The target is an Impact N-terminal domain-containing protein from Actinomycetes.

Target sequence: MTLEEYTTIAAAVTGETEISRSRFLCLLSPVPDEAGARERIAQARALHPRARHHCTAFVIGPGGGLERSNDDGEPSGTAGAPMLEALRSAGVSDVVAVVVRYFGGVLLGTGGLTRAYRGAVTDALALAAPVVRRRLLTFDVRTGYAQAAVVQAEARRRDWPVEAGYGAEVDLRIAVASQDVAALQACVERATTGASTAEPSGGTWISRAGDRRGPWPP

Starting minibinder: DPFAILGVNEAEFTPAERAEFARLKAEYYRLRALGGDDDDDDLNRQVYNVPRQLHRFAQRVPRRLR

Every structure and binding outcome here is a computational prediction, not a measurement.

Round 1. How does the starting binder respond to Y48L/R52Y, both in its second helix?

Result: Predicted affinity is lower, so the start remains the running best. Binder Y48 rests against target R23, L25 and Y102, and binder R52 against target E16. The variant cannot be placed reliably. Losing the broad ring or the positive charge beside E16 could be responsible.

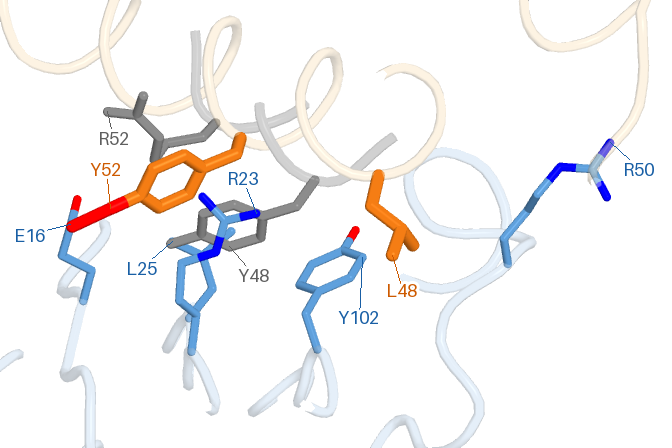
Y48L/R52Y, with old side chains in gray, new ones in orange, and target E16, R23, L25, R50 and Y102 in blue. In every panel, a dashed line is a polar contact in that particular model; a bond that most other predictions lack is treated as absent in the text.

Round 2. What do the loop mutations A4H/D38W do?

Result: They are predicted to impair binding and are dropped. Binder A4 touches target Q43, while binder D38 forms a salt bridge with target R52. Both replacements add bulk, and tryptophan cannot form that bridge, but their actual contacts are uncertain.

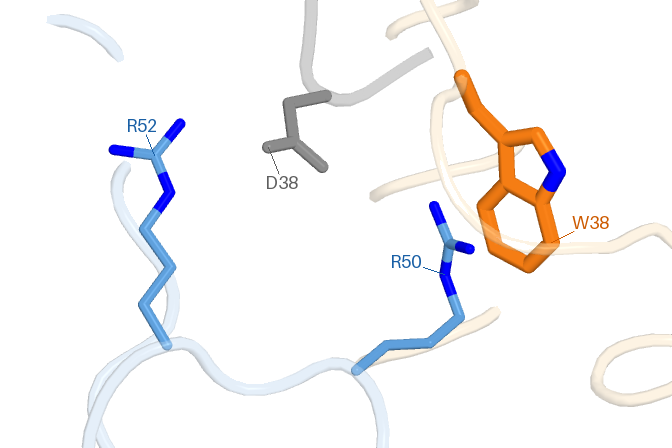
D38W, overlaid on the earlier design's pose, near target R50 and R52.

Round 3. What follows from G36S/H55F, in a loop and helix 2 respectively?

Result: The variant scores below the running best and is set aside. Binder G36 only grazes target R50, whereas binder H55 lies against target T14, L27 and L47 and hydrogen-bonds to T14 and H48. No dependable complex emerges. Phenylalanine's inability to make those bonds is a plausible cause, though serine may contribute.

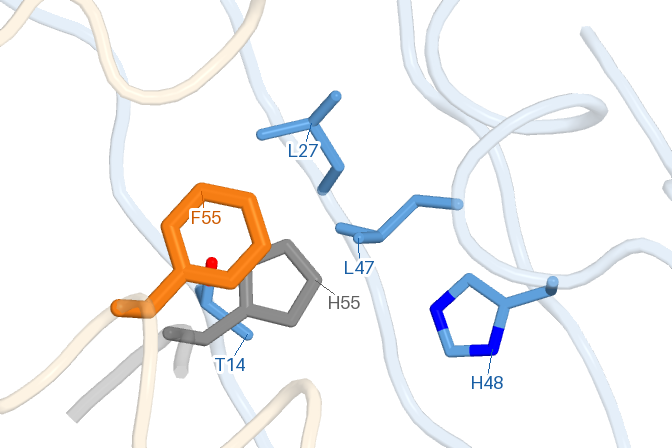
H55F among target T14, L27, L47 and H48.

Round 4. How does L54Q, in helix 2, affect the design?

Result: Predicted affinity is far lower, and leucine stays. Binder L54 makes only slight contact with target L47, and the variant's placement is unresolved, so contacts do not explain the size of the loss. The leucine may support the binder's own fold in a way that polar glutamine cannot.

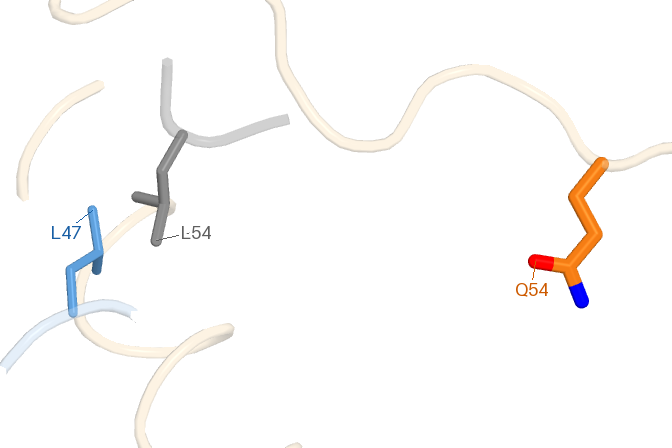
L54Q, superimposed on the earlier design's pose, beside target L47.

Round 5. What is the effect of F3Y in the binder's N-terminal loop?

Result: It is predicted to be very harmful and is not kept. Binder F3 makes a hydrophobic contact with target L47. Tyrosine adds only a hydroxyl, yet the binding arrangement becomes uncertain, suggesting that this site lacks room or a polar partner for it.

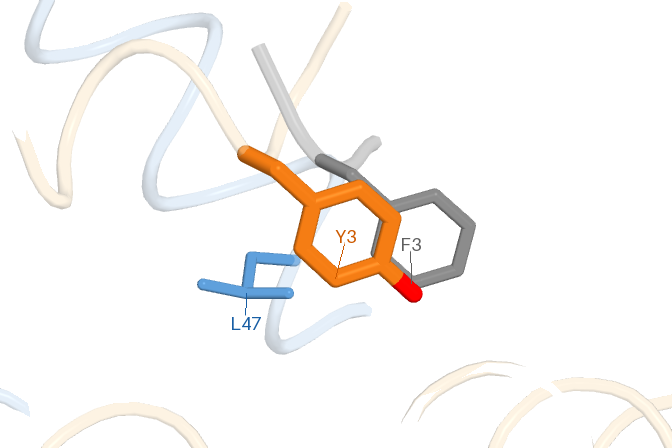
F3Y next to target L47.

Round 6. Does Q59R, in helix 2, change predicted binding?

Result: The variant is a poorer predicted binder, so glutamine remains. Binder Q59 hydrogen-bonds to the backbone of target T14, in a strand. The longer, charged arginine may fit that spot less well, although there is no trustworthy model of its contacts.

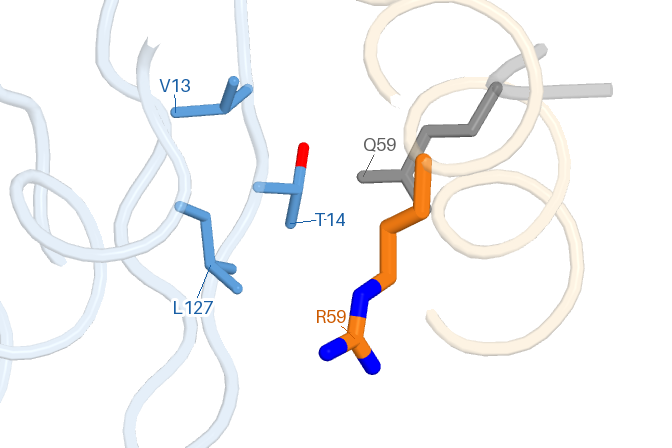
Q59R with target V13, T14 and L127.

Round 7. How does Y28A/R63G, in helix 1 and the C-terminal loop, compare?

Result: It scores far below the running best and is discarded. Binder Y28 leans on target L47 and P49 and hydrogen-bonds to the backbone of A46, while binder R63 merely brushes target A12. The variant has no well-defined placement. Removing the tyrosine seems the likelier cause, but the two mutations are not separated.

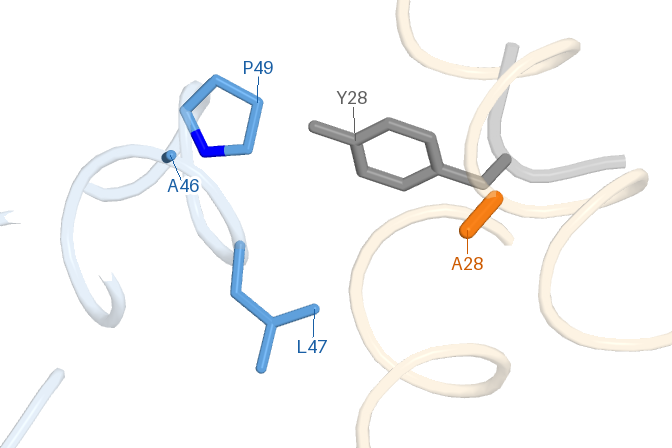
Y28A beside target A46, L47 and P49.

Round 8. What happens with the loop mutation D37A?

Result: It is predicted to impair binding, and the start is still the running best. Binder D37 hardly reaches target R50, and alanine's position is unclear, so direct contacts explain little. Aspartate might shape the loop or attract the target's arginines from a distance.

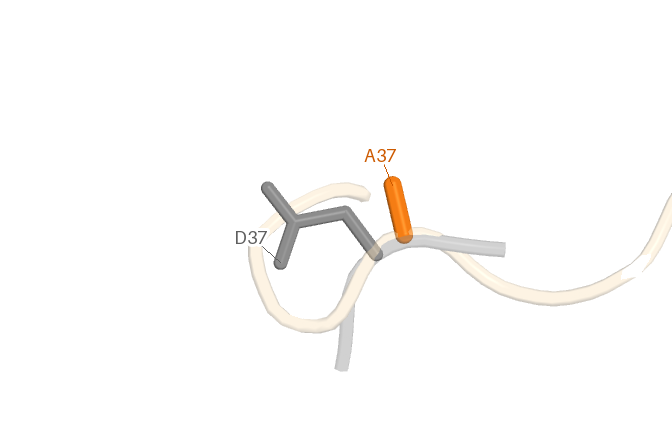
D37A on the earlier design's pose, with no target residue close enough to draw.

Round 9. What does Y48F do in helix 2?

Result: It is predicted to improve binding and gives the new running best. Binder F48 keeps tyrosine's contacts with target R23, L25 and Y102, suggesting that the ring does the work and the hydroxyl is a burden. Elsewhere, binder Y28 gains a hydrogen bond to the backbone of target L47, and binder P2 loses contact with target A46.

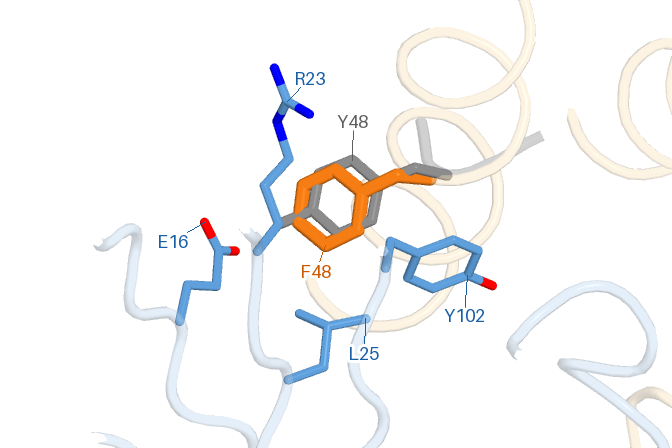
Y48F with target E16, R23, L25 and Y102.

Round 10. With F48 in place, how does G36K/V47T, in a loop and helix 2, fare?

Result: Predicted affinity is lower, and neither mutation is kept. Binder position 36 still skims target R50, and binder T47 rests on R50 as valine does. These unchanged contacts offer no explanation. Lost glycine flexibility or threonine's polarity may matter.

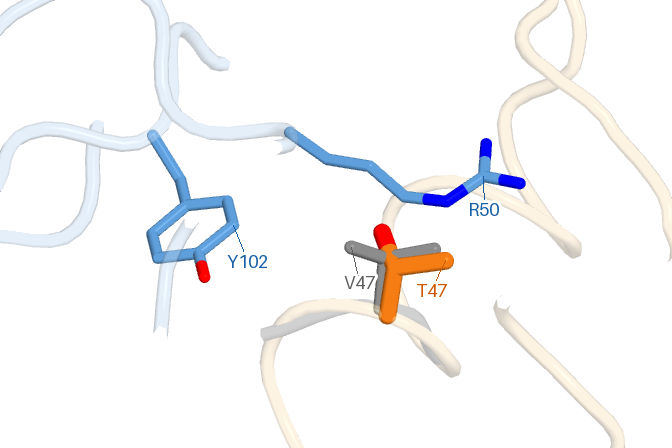
V47T near target R50 and Y102.

Round 11. What comes of F48W/R63Y, in helix 2 and the C-terminal loop?

Result: The pair scores below the running best and is dropped. Binder W48 retains contact with target R23 and Y102 but loses L25. In the running best, binder R63 hydrogen-bonds to the backbone of target A12, whereas Y63 only rests against that residue. The salt bridge from binder D38 to target R52 also disappears. Any of these losses could contribute.

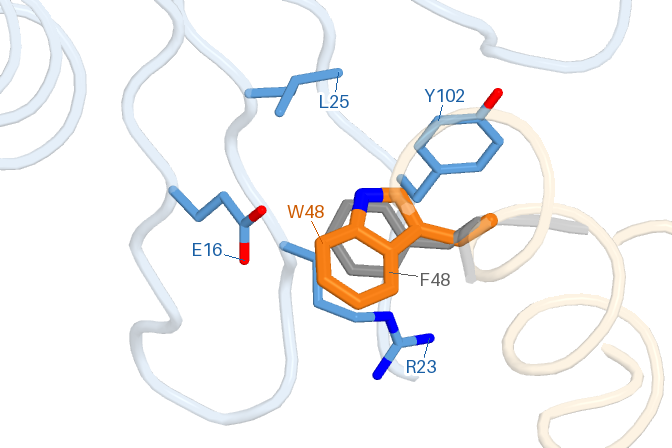
F48W with target E16, R23, L25 and Y102.

Round 12. How does the design respond to D41Q in helix 2?

Result: The mutation is predicted to be harmful, leaving the running best unchanged. Binder D41 lightly touches target G104, and Q41 finds no consistent partner. So marginal a contact does not readily account for the decline.

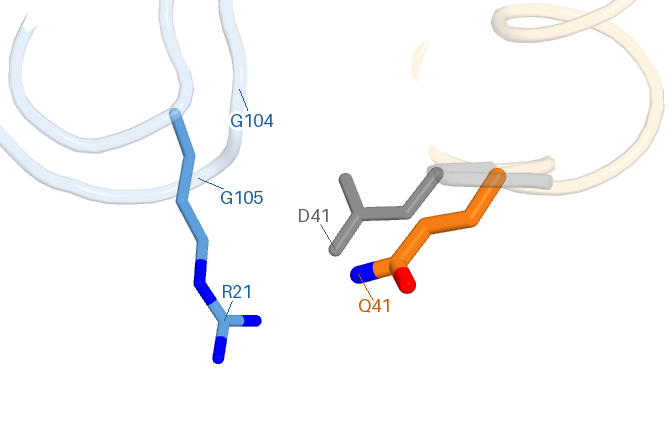
D41Q near target R21, G104 and G105.

Round 13. What is the effect of F3W/R52E, in the N-terminal loop and helix 2?

Result: The variant is a much poorer predicted binder and is set aside. In the running best, binder R52 lies against target E16 and L25 and forms a salt bridge with E16. Glutamate would probably repel E16, and tryptophan may crowd the spot where binder F3 meets target L47. The modelled complex is too uncertain to confirm either idea.

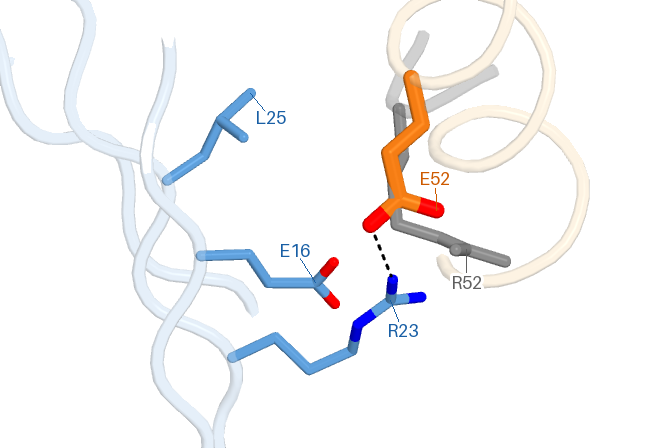
Binder R52E with target E16, R23 and L25.

Round 14. Where does D38E/H55F, in a loop and helix 2, rank?

Result: It scores far below the running best, which stands. Glutamate preserves the charge that binder D38 offers target R52, but with a longer reach. Phenylalanine cannot reproduce the hydrogen bond from binder H55 to target H48. The new contacts are unresolved. Both variants containing H55F fare poorly, which casts suspicion on it without isolating it.

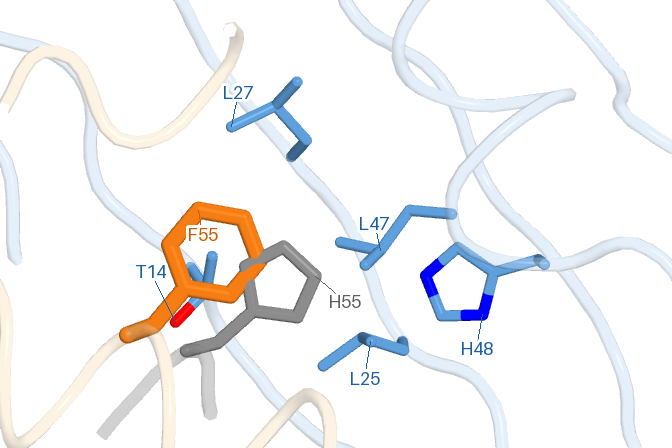
H55F among target T14, L25, L27, L47 and H48.

Round 15. What does D41Q/P51T do in helix 2?

Result: Predicted affinity is higher, and both mutations join the running best. Binder Q41 now lies against target G104 and G105, and binder T51 keeps proline's contact with target H48. Binder D39, L43 and N44 gain contacts with target F103, R50 and Y102 respectively, although binder H55 loses its hydrogen bond to target H48. Since D41Q alone scores lower on the same background, P51T makes the difference here. Proline lacks the backbone NH that helices use for hydrogen bonding, so replacing it may let the helix settle better against the target.

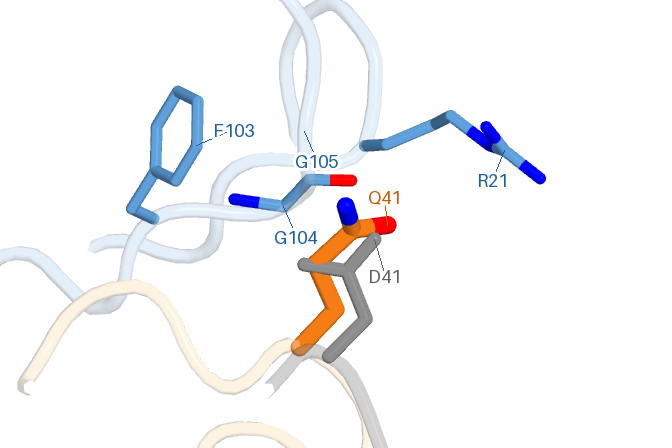
D41Q with target R21, F103, G104 and G105.

Round 16. How does R32M/D38L, in helix 1 and the following loop, compare?

Result: The pair is predicted to be helpful and is carried forward. Binder R32 touches target P49, whereas M32 meets target R50. Binder L38 gives up aspartate's salt bridge and lies against target R50 and R52, while binder D39 takes over the bridge to target R52. Nonpolar side chains may suit the arginines' hydrocarbon stems when a neighbor balances the charge, though neither mutation can be credited alone.

Binder I5 also gains contact with target R40, and binder H55 recovers its hydrogen bond to target H48. Binder D39 and Q41 lose their contacts with the target's F103 to G105 stretch.

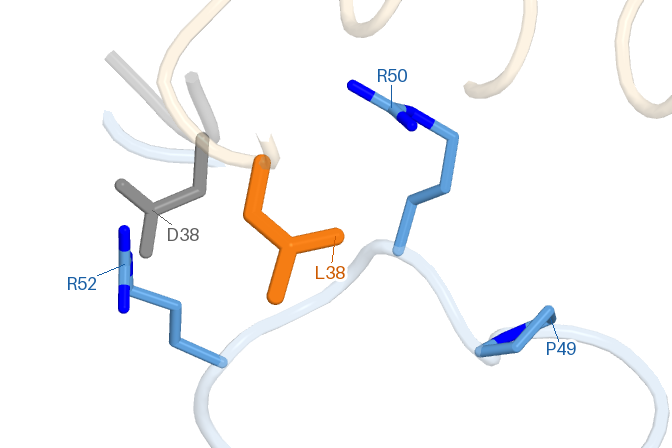
D38L beside target P49, R50 and R52.

Round 17. What follows from the loop mutations L6M/D37E?

Result: They are predicted to impair binding greatly and are discarded. Locally little changes, as binder position 6 still grazes target L47 and position 37 keeps its backbone hydrogen bond to target R50. Elsewhere, binder I5 loses target L47 while binder P2 gains it. Also lost are the salt bridge from binder D39 to target R52 and the hydrogen bond from binder R63 to the backbone of target A12. These conservative mutations may therefore act by displacing other residues.

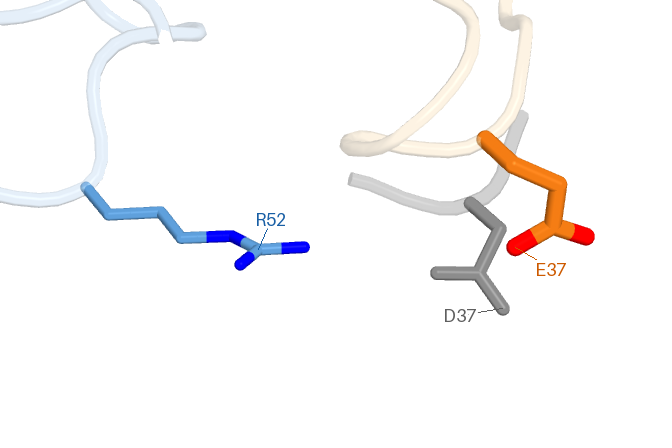
D37E near target R52.

Round 18. What does R66A do at the binder's C-terminus?

Result: It is predicted to be harmless, scoring about the same, and the running best keeps arginine. Binder R66 scarcely touches target R40, and A66 has no lasting target contact, so this position probably contributes little.

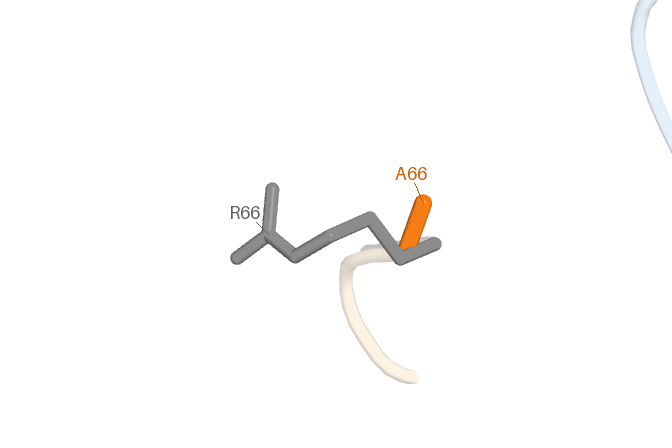
R66A, with no target residue near enough to show.

The best design overall carries R32M/D38L/D41Q/Y48F/P51T. It is a far better predicted binder than the start, and its interface is modelled with confidence.

Final sequence: DPFAILGVNEAEFTPAERAEFARLKAEYYRLMALGGDLDDQDLNRQVFNVTRQLHRFAQRVPRRLR

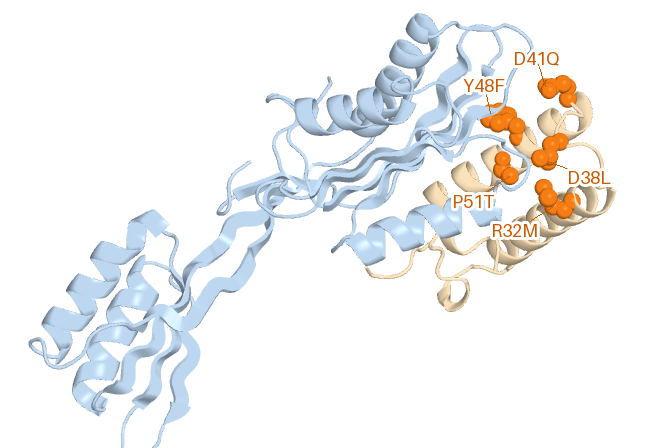
The whole final complex, with the target in pale blue, the binder in pale orange and side chains that differ from the start as orange spheres.

The predictions favor a binder that surrounds target L47 with F3, I5, Y28 and H55. The first two are nonpolar, while Y28 and H55 combine a ring with a hydrogen bond, to the target backbone and to target H48 respectively. Against target R23, L25 and Y102, phenylalanine is the best residue tried at binder position 48, and threonine is preferred to proline at nearby position 51, at least alongside Q41.

Target E16 appears to want positive neighbors, supplied by binder R52 and R56. The target's R50 and R52 loop is best met by nonpolar M32 and L38, an acidic D39, and hydrogen bonds from binder N44 and the backbone of G36 and D37. Binder R63 adds a hydrogen bond to the backbone of target A12.

Single mutations argue against a hydroxyl on binder F3, glutamine at 54, arginine at 59, alanine at 37 and D41Q on its own. Paired mutations suggest, less firmly, avoiding a small residue at 28, phenylalanine at 55, leucine or tryptophan at 48 and a negative charge at 52. Sparse contact does not make a position safe to change: binder L54 hardly meets the target, yet replacing it with glutamine sharply lowers predicted affinity.